Student: The target is 3-oxoacyl-[acyl-carrier protein] reductase from leotiomyceta.

Target sequence: MRPLADITLDQWNMQVDLNIRGMLLLTQAVLSHLAPNSHIVNLSSVGARQGFPGSTVYSGTKSMIESFTRCWALELGPKYHCTVNAVEPGPTNTAGFTQSGPEFLENVQPLLDATPMGPRMAEPSEIAYAIAFLCEDKSSWITGACLPVNGGFSMP

Starting minibinder: MSKFTEVDPDDLDGYDLIKTANLPKPGKDPDSTALVTLYYNKDTGDYVLVHEDNDTGEKAAVPVGNPKKGYTDEDIVKAIFDYLDEN

All structures and outcomes here are computed predictions, with nothing measured at the bench.

What does Asp16Glu/Phe81Trp/Leu84Gly do to the binder?

Tutor: It underperforms the start in silico. Glu16 still meets target Leu18, but Trp81 and Gly84 only graze target His33, which both old side chains leaned on. Glycine also gives up target Val30 and may loosen the binder's helix.

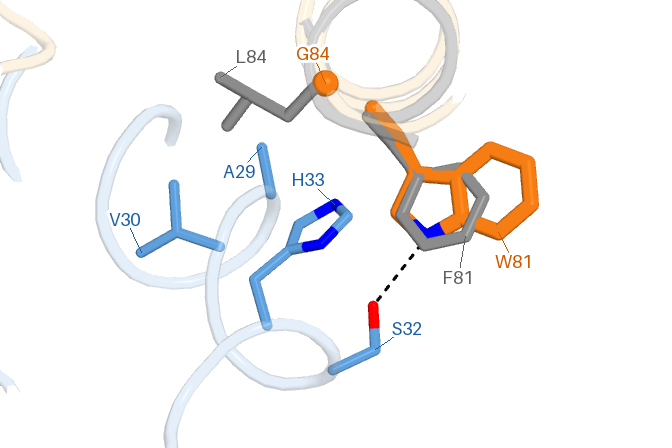
Phe81Trp/Leu84Gly near target Val30 and His33, with old side chains gray, new ones orange and target residues blue. In every panel, a dashed line is a polar contact in that particular model; the text follows the consensus of the predictions, so the two can differ.

Student: And Asn22Leu/Tyr47Leu/Leu84Arg/Asp85Gln?

Tutor: This step underperforms the start badly. Originally, binder Asn22 pairs backbones with target His39, Tyr47 hydrogen-bonds to target Asp17, and Leu84 covers target Val30. The variant cannot be placed reliably, so its contacts offer no explanation.

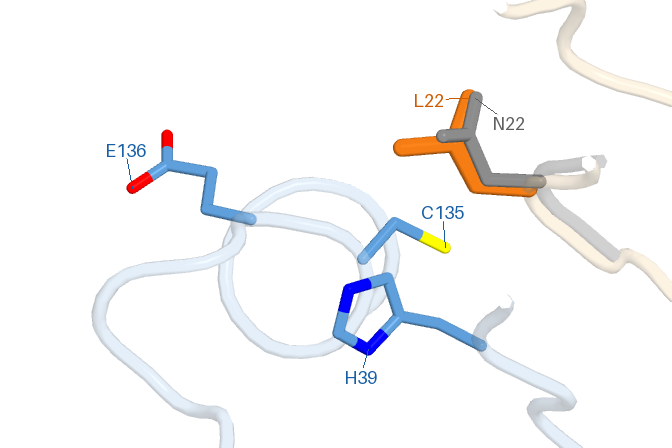
Asn22Leu, laid onto the earlier pose, near target His39 and Cys135.

Student: What about Asn22Leu/Tyr40Met/Val77Phe/Ile80Trp?

Tutor: It also underperforms by a wide margin, with no trustworthy pose. Binder Val77 and Ile80 sat against target Leu25, Leu26 and Ala29, where large rings might crowd the helices, but that is a guess.

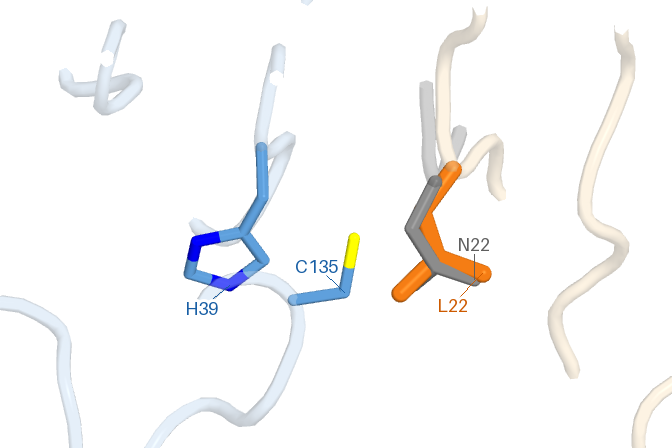
Asn22Leu, overlaid on the earlier pose, beside target His39 and Cys135.

Student: Lys19Asp alone?

Tutor: That greatly outperforms the start in silico and becomes the best design so far. On the binder's first strand, Asp19 stays against target Met23, Leu26 and Asn42, though lysine's hydrogen bonds to target Thr27 and Asn42 disappear. Perhaps this partly hydrophobic site dislikes a long, positive side chain. Elsewhere, binder Pro30 gains a backbone hydrogen bond to target Asn37, and Tyr47 reaches target Leu25.

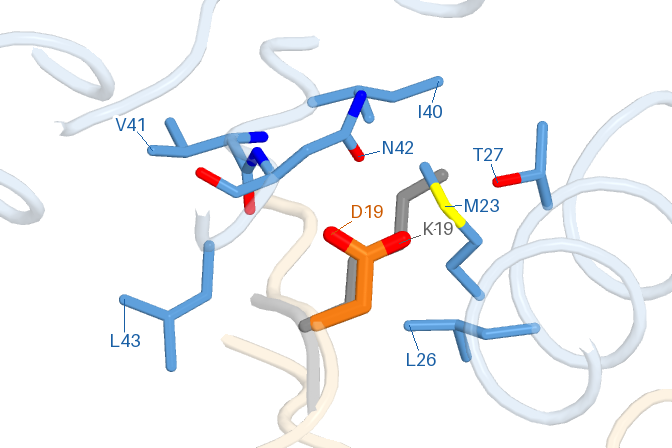
Lys19Asp among target Met23, Leu26, Thr27 and Asn42.

Student: With Asp19 carried forward, how does Asn22His/Tyr40Asp/Asp73Met/Ile80Met fare?

Tutor: It underperforms. His22 adds hydrogen bonds to the target backbone at Asn37 and Cys135, but Asp40 nearly loses target Leu18, and Met73 forfeits the salt bridge to target Arg21. Those losses may outweigh the additions.

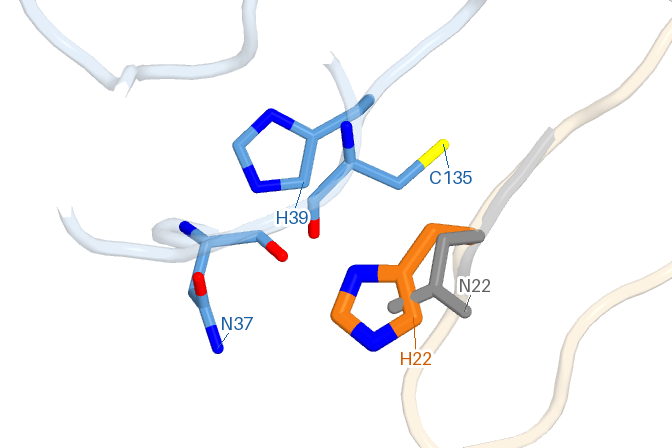
Asn22His beside target Asn37, His39 and Cys135.

Student: And Asp16Asn?

Tutor: It roughly ties with the best design so far and is not kept. Either side chain rests on target Leu18, suggesting the charge matters little.

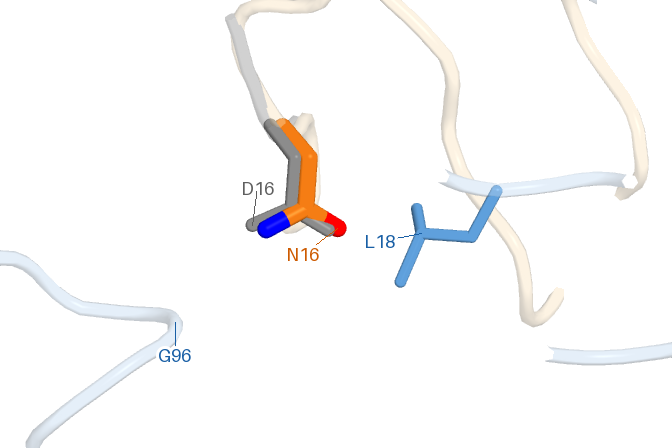
Asp16Asn near target Leu18 and Gly96.

Student: What happens with Tyr47Gln?

Tutor: In silico, it underperforms heavily. The tyrosine on the binder's third strand lies over target Gly22 and Leu25, whereas glutamine just brushes that glycine. A broad ring probably fills the space that glycine leaves on the target helix.

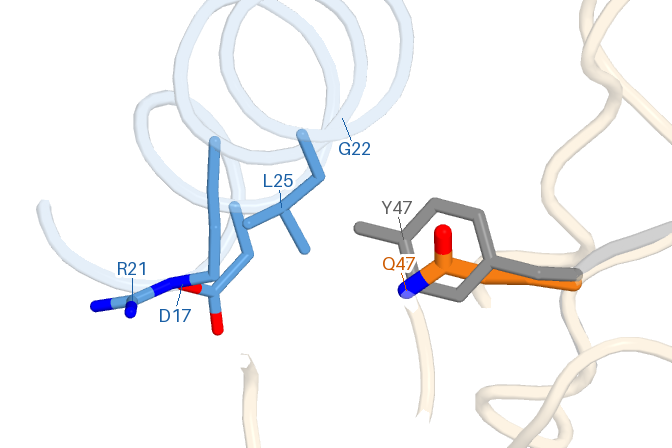
Tyr47Gln facing target Gly22 and Leu25.

Student: How about Leu23Ala/Asp31Asn/Tyr40Thr/Ile76Val?

Tutor: This set underperforms by a lot. Asn31 removes a negative charge near target Asp137, but Ala23 no longer reaches target Val30, and binder Asp16 and Ile18 leave target Leu18. Shrinking several side chains together probably thins the hydrophobic cover.

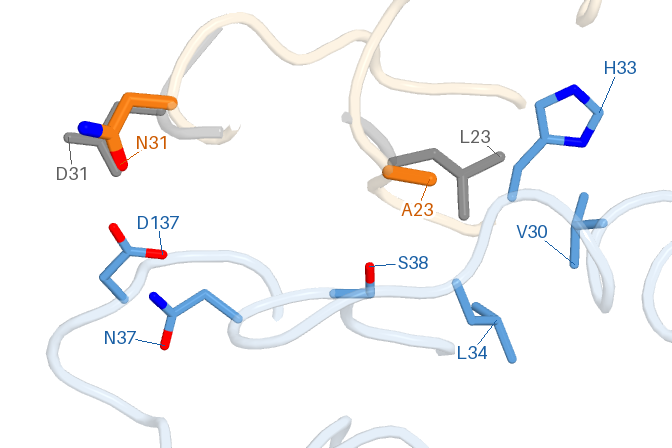
Leu23Ala/Asp31Asn near target Val30, His33 and Asp137.

Student: Leu17Met/Thr33Glu/Tyr47Gln?

Tutor: Again the variant strongly underperforms. Met17 adds contact with target Ile131, but Glu33 brings like charge near target Asp137, and Gln47 has no stable partner. Tyr47Gln was costly alone, so it could account for much of this.

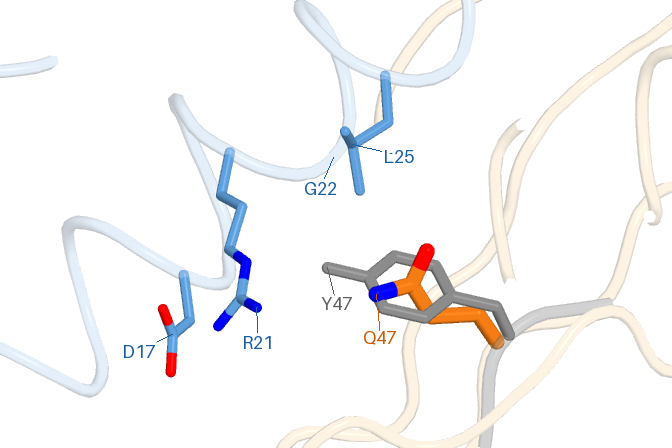
Tyr47Gln with target Asp17, Arg21, Gly22 and Leu25.

Student: What comes of Asp16Asn/Leu17Phe/Asp19Gln/Pro30Lys?

Tutor: It outperforms the best design so far in silico, and all four substitutions carry forward. Phe17 keeps target Leu43 and adds target Ile131. Gln19 reaches target Ile40 and restores the hydrogen bonds to target Thr27 and Asn42 without lysine's charge. Asn16 and Lys30 retain their predecessors' contacts. The added packing and bonding plausibly help, though no substitution can be credited alone.

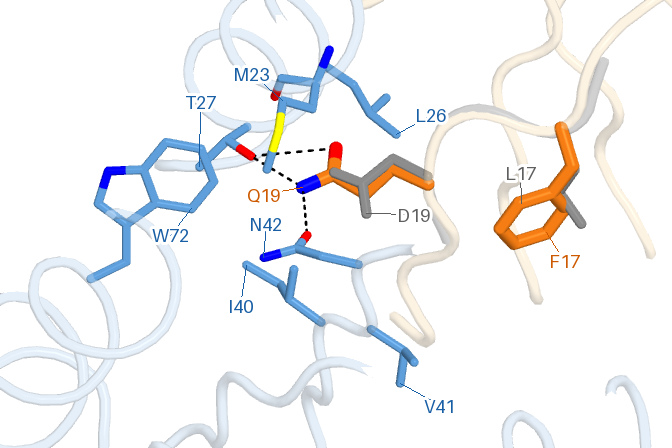
Asp19Gln/Leu17Phe with target Met23, Thr27, Ile40 and Asn42.

Student: Then Leu38Tyr/Tyr40Glu/Asp73Glu?

Tutor: That underperforms severely. Glu73 preserves the salt bridge with target Arg21, but on the binder's second strand Tyr38 loses target Gly22 and Glu40 loses target Asp17. Binder Ile18 also leaves target Leu18 and Gly22, suggesting the sheet sits less snugly.

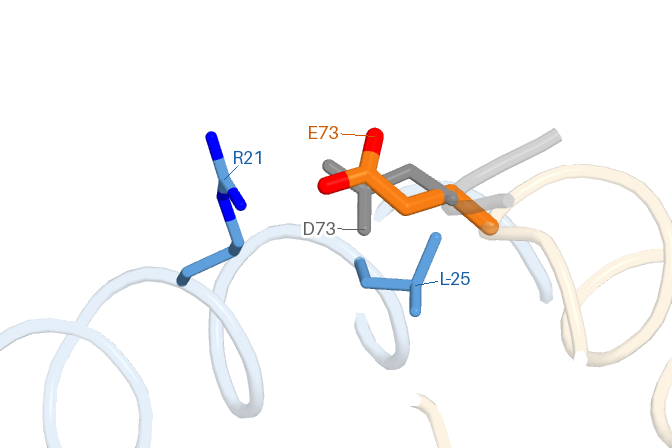
Asp73Glu beside target Arg21 and Leu25.

Student: And Leu38Ile/Asp73Lys/Ile76Ala?

Tutor: It underperforms sharply in silico. Ile38 keeps leucine's partners, but Lys73 cannot form a salt bridge with target Arg21, and Ala76 falls short of target Leu25. Both losses probably loosen the helix's grip.

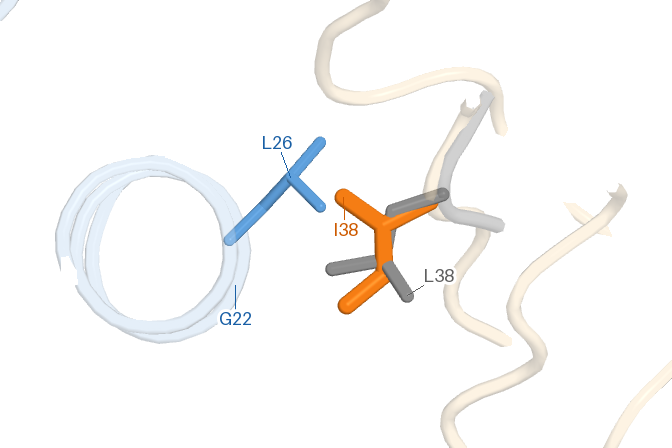
Leu38Ile against target Gly22 and Leu26.

Student: Where does Phe17Leu/Gln19Met/Tyr40Glu/Ile76Arg land?

Tutor: Far behind the best design so far. Leu17 keeps phenylalanine's partners, but Met19 lacks glutamine's hydrogen bonds, Glu40 loses target Asp17, and Arg76 puts positive charge beside target Arg21. Any of these could contribute.

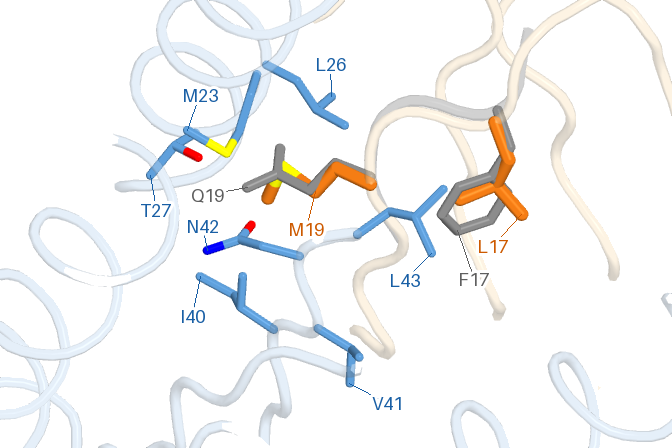
Gln19Met/Phe17Leu near target Thr27, Asn42 and Leu43.

Student: What about Ile18Val/Val77Leu/Phe81Ser?

Tutor: This step outperforms in silico and becomes the best design so far. Leu77 adds target Gln28 to its partners, and binder Lys30 gains a salt bridge with target Asp137. Yet Val18 loses target Leu18, while keeping target Gly22 and Met23, and Ser81 leaves target His33. The contacts explain the gain only partly.

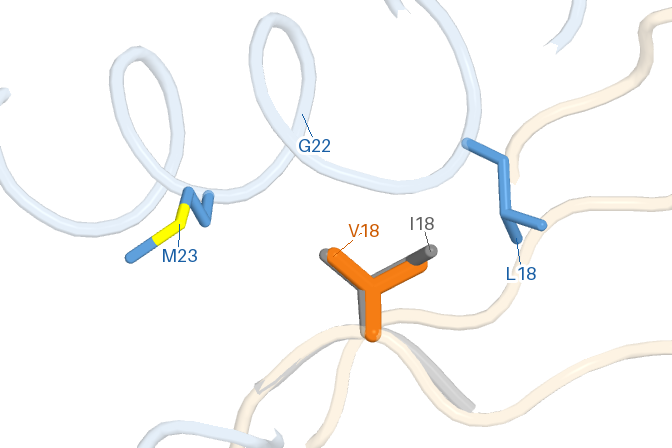
Ile18Val near target Leu18, Gly22 and Met23.

Student: Tyr40Lys by itself?

Tutor: It underperforms. Lys40 still touches target Leu18 but loses target Asp17, and binder Lys42 slips off target Met14. The flat ring seems to suit this patch better than a flexible, charged chain.

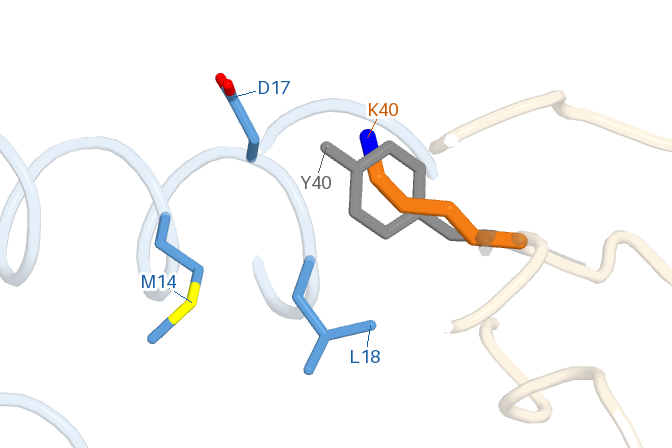
Tyr40Lys beside target Met14, Asp17 and Leu18.

Student: And Val18Phe/Gln19Met/Lys30Tyr/Tyr40Asn?

Tutor: In silico, that greatly underperforms. Phe18 trades target Gly22 and Met23 for target Leu18 and Asn19, gaining a backbone bond to target Leu43. Meanwhile, Met19 drops glutamine's hydrogen bonds, Tyr30 loses the links to target Asn37 and Asp137, and Asn40 scarcely meets target Leu18. Their separate effects are unresolved.

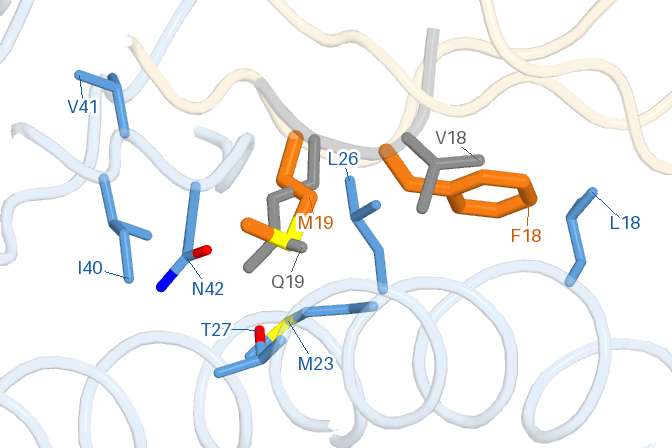
Gln19Met/Val18Phe among target Leu18, Met23, Thr27 and Asn42.

Student: Which design is best overall?

Tutor: The one carrying Asp16Asn/Leu17Phe/Ile18Val/Lys19Gln/Pro30Lys/Val77Leu/Phe81Ser. It far outperforms the start in silico, with a confidently predicted interface.

Its sequence: MSKFTEVDPDDLDGYNFVQTANLPKPGKDKDSTALVTLYYNKDTGDYVLVHEDNDTGEKAAVPVGNPKKGYTDEDILKAISDYLDEN

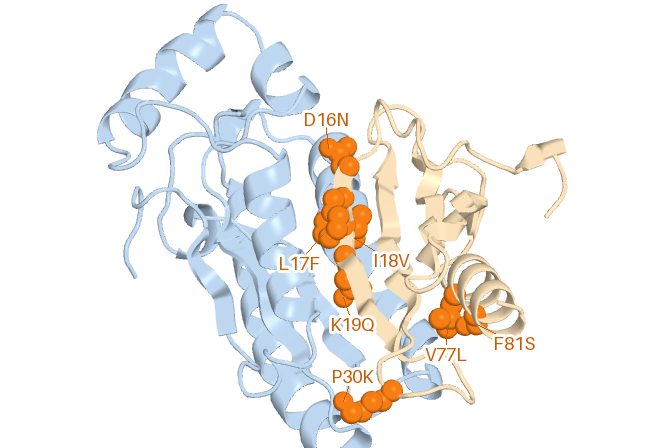
The whole final complex, target pale blue and binder pale orange, with side chains that differ from the start as orange spheres.

Student: So what does this target want from a binder?

Tutor: The predictions favor a first strand whose backbone pairs with target His39 and Val41 through binder positions 22 and 20, flanked by hydrophobic side chains at 17, 18 and 23. At binder position 19, aspartate far outperforms lysine, and the best design has neutral glutamine hydrogen-bonding to target Thr27 and Asn42.

Against the target helix, they favor binder Tyr47 over target Gly22 and binder Tyr40 on target Asp17 and Leu18, each supported by a lone substitution. Grouped substitutions point, less firmly, to aliphatic side chains at binder positions 38, 76, 77, 80 and 84, an acid at 73 facing target Arg21, and lysine at 30 facing target Asp137.

They disfavor replacing either tyrosine and, more tentatively, cutting binder positions 23, 76 or 84 down to alanine or glycine, or adding like charges beside target Arg21 or Asp137.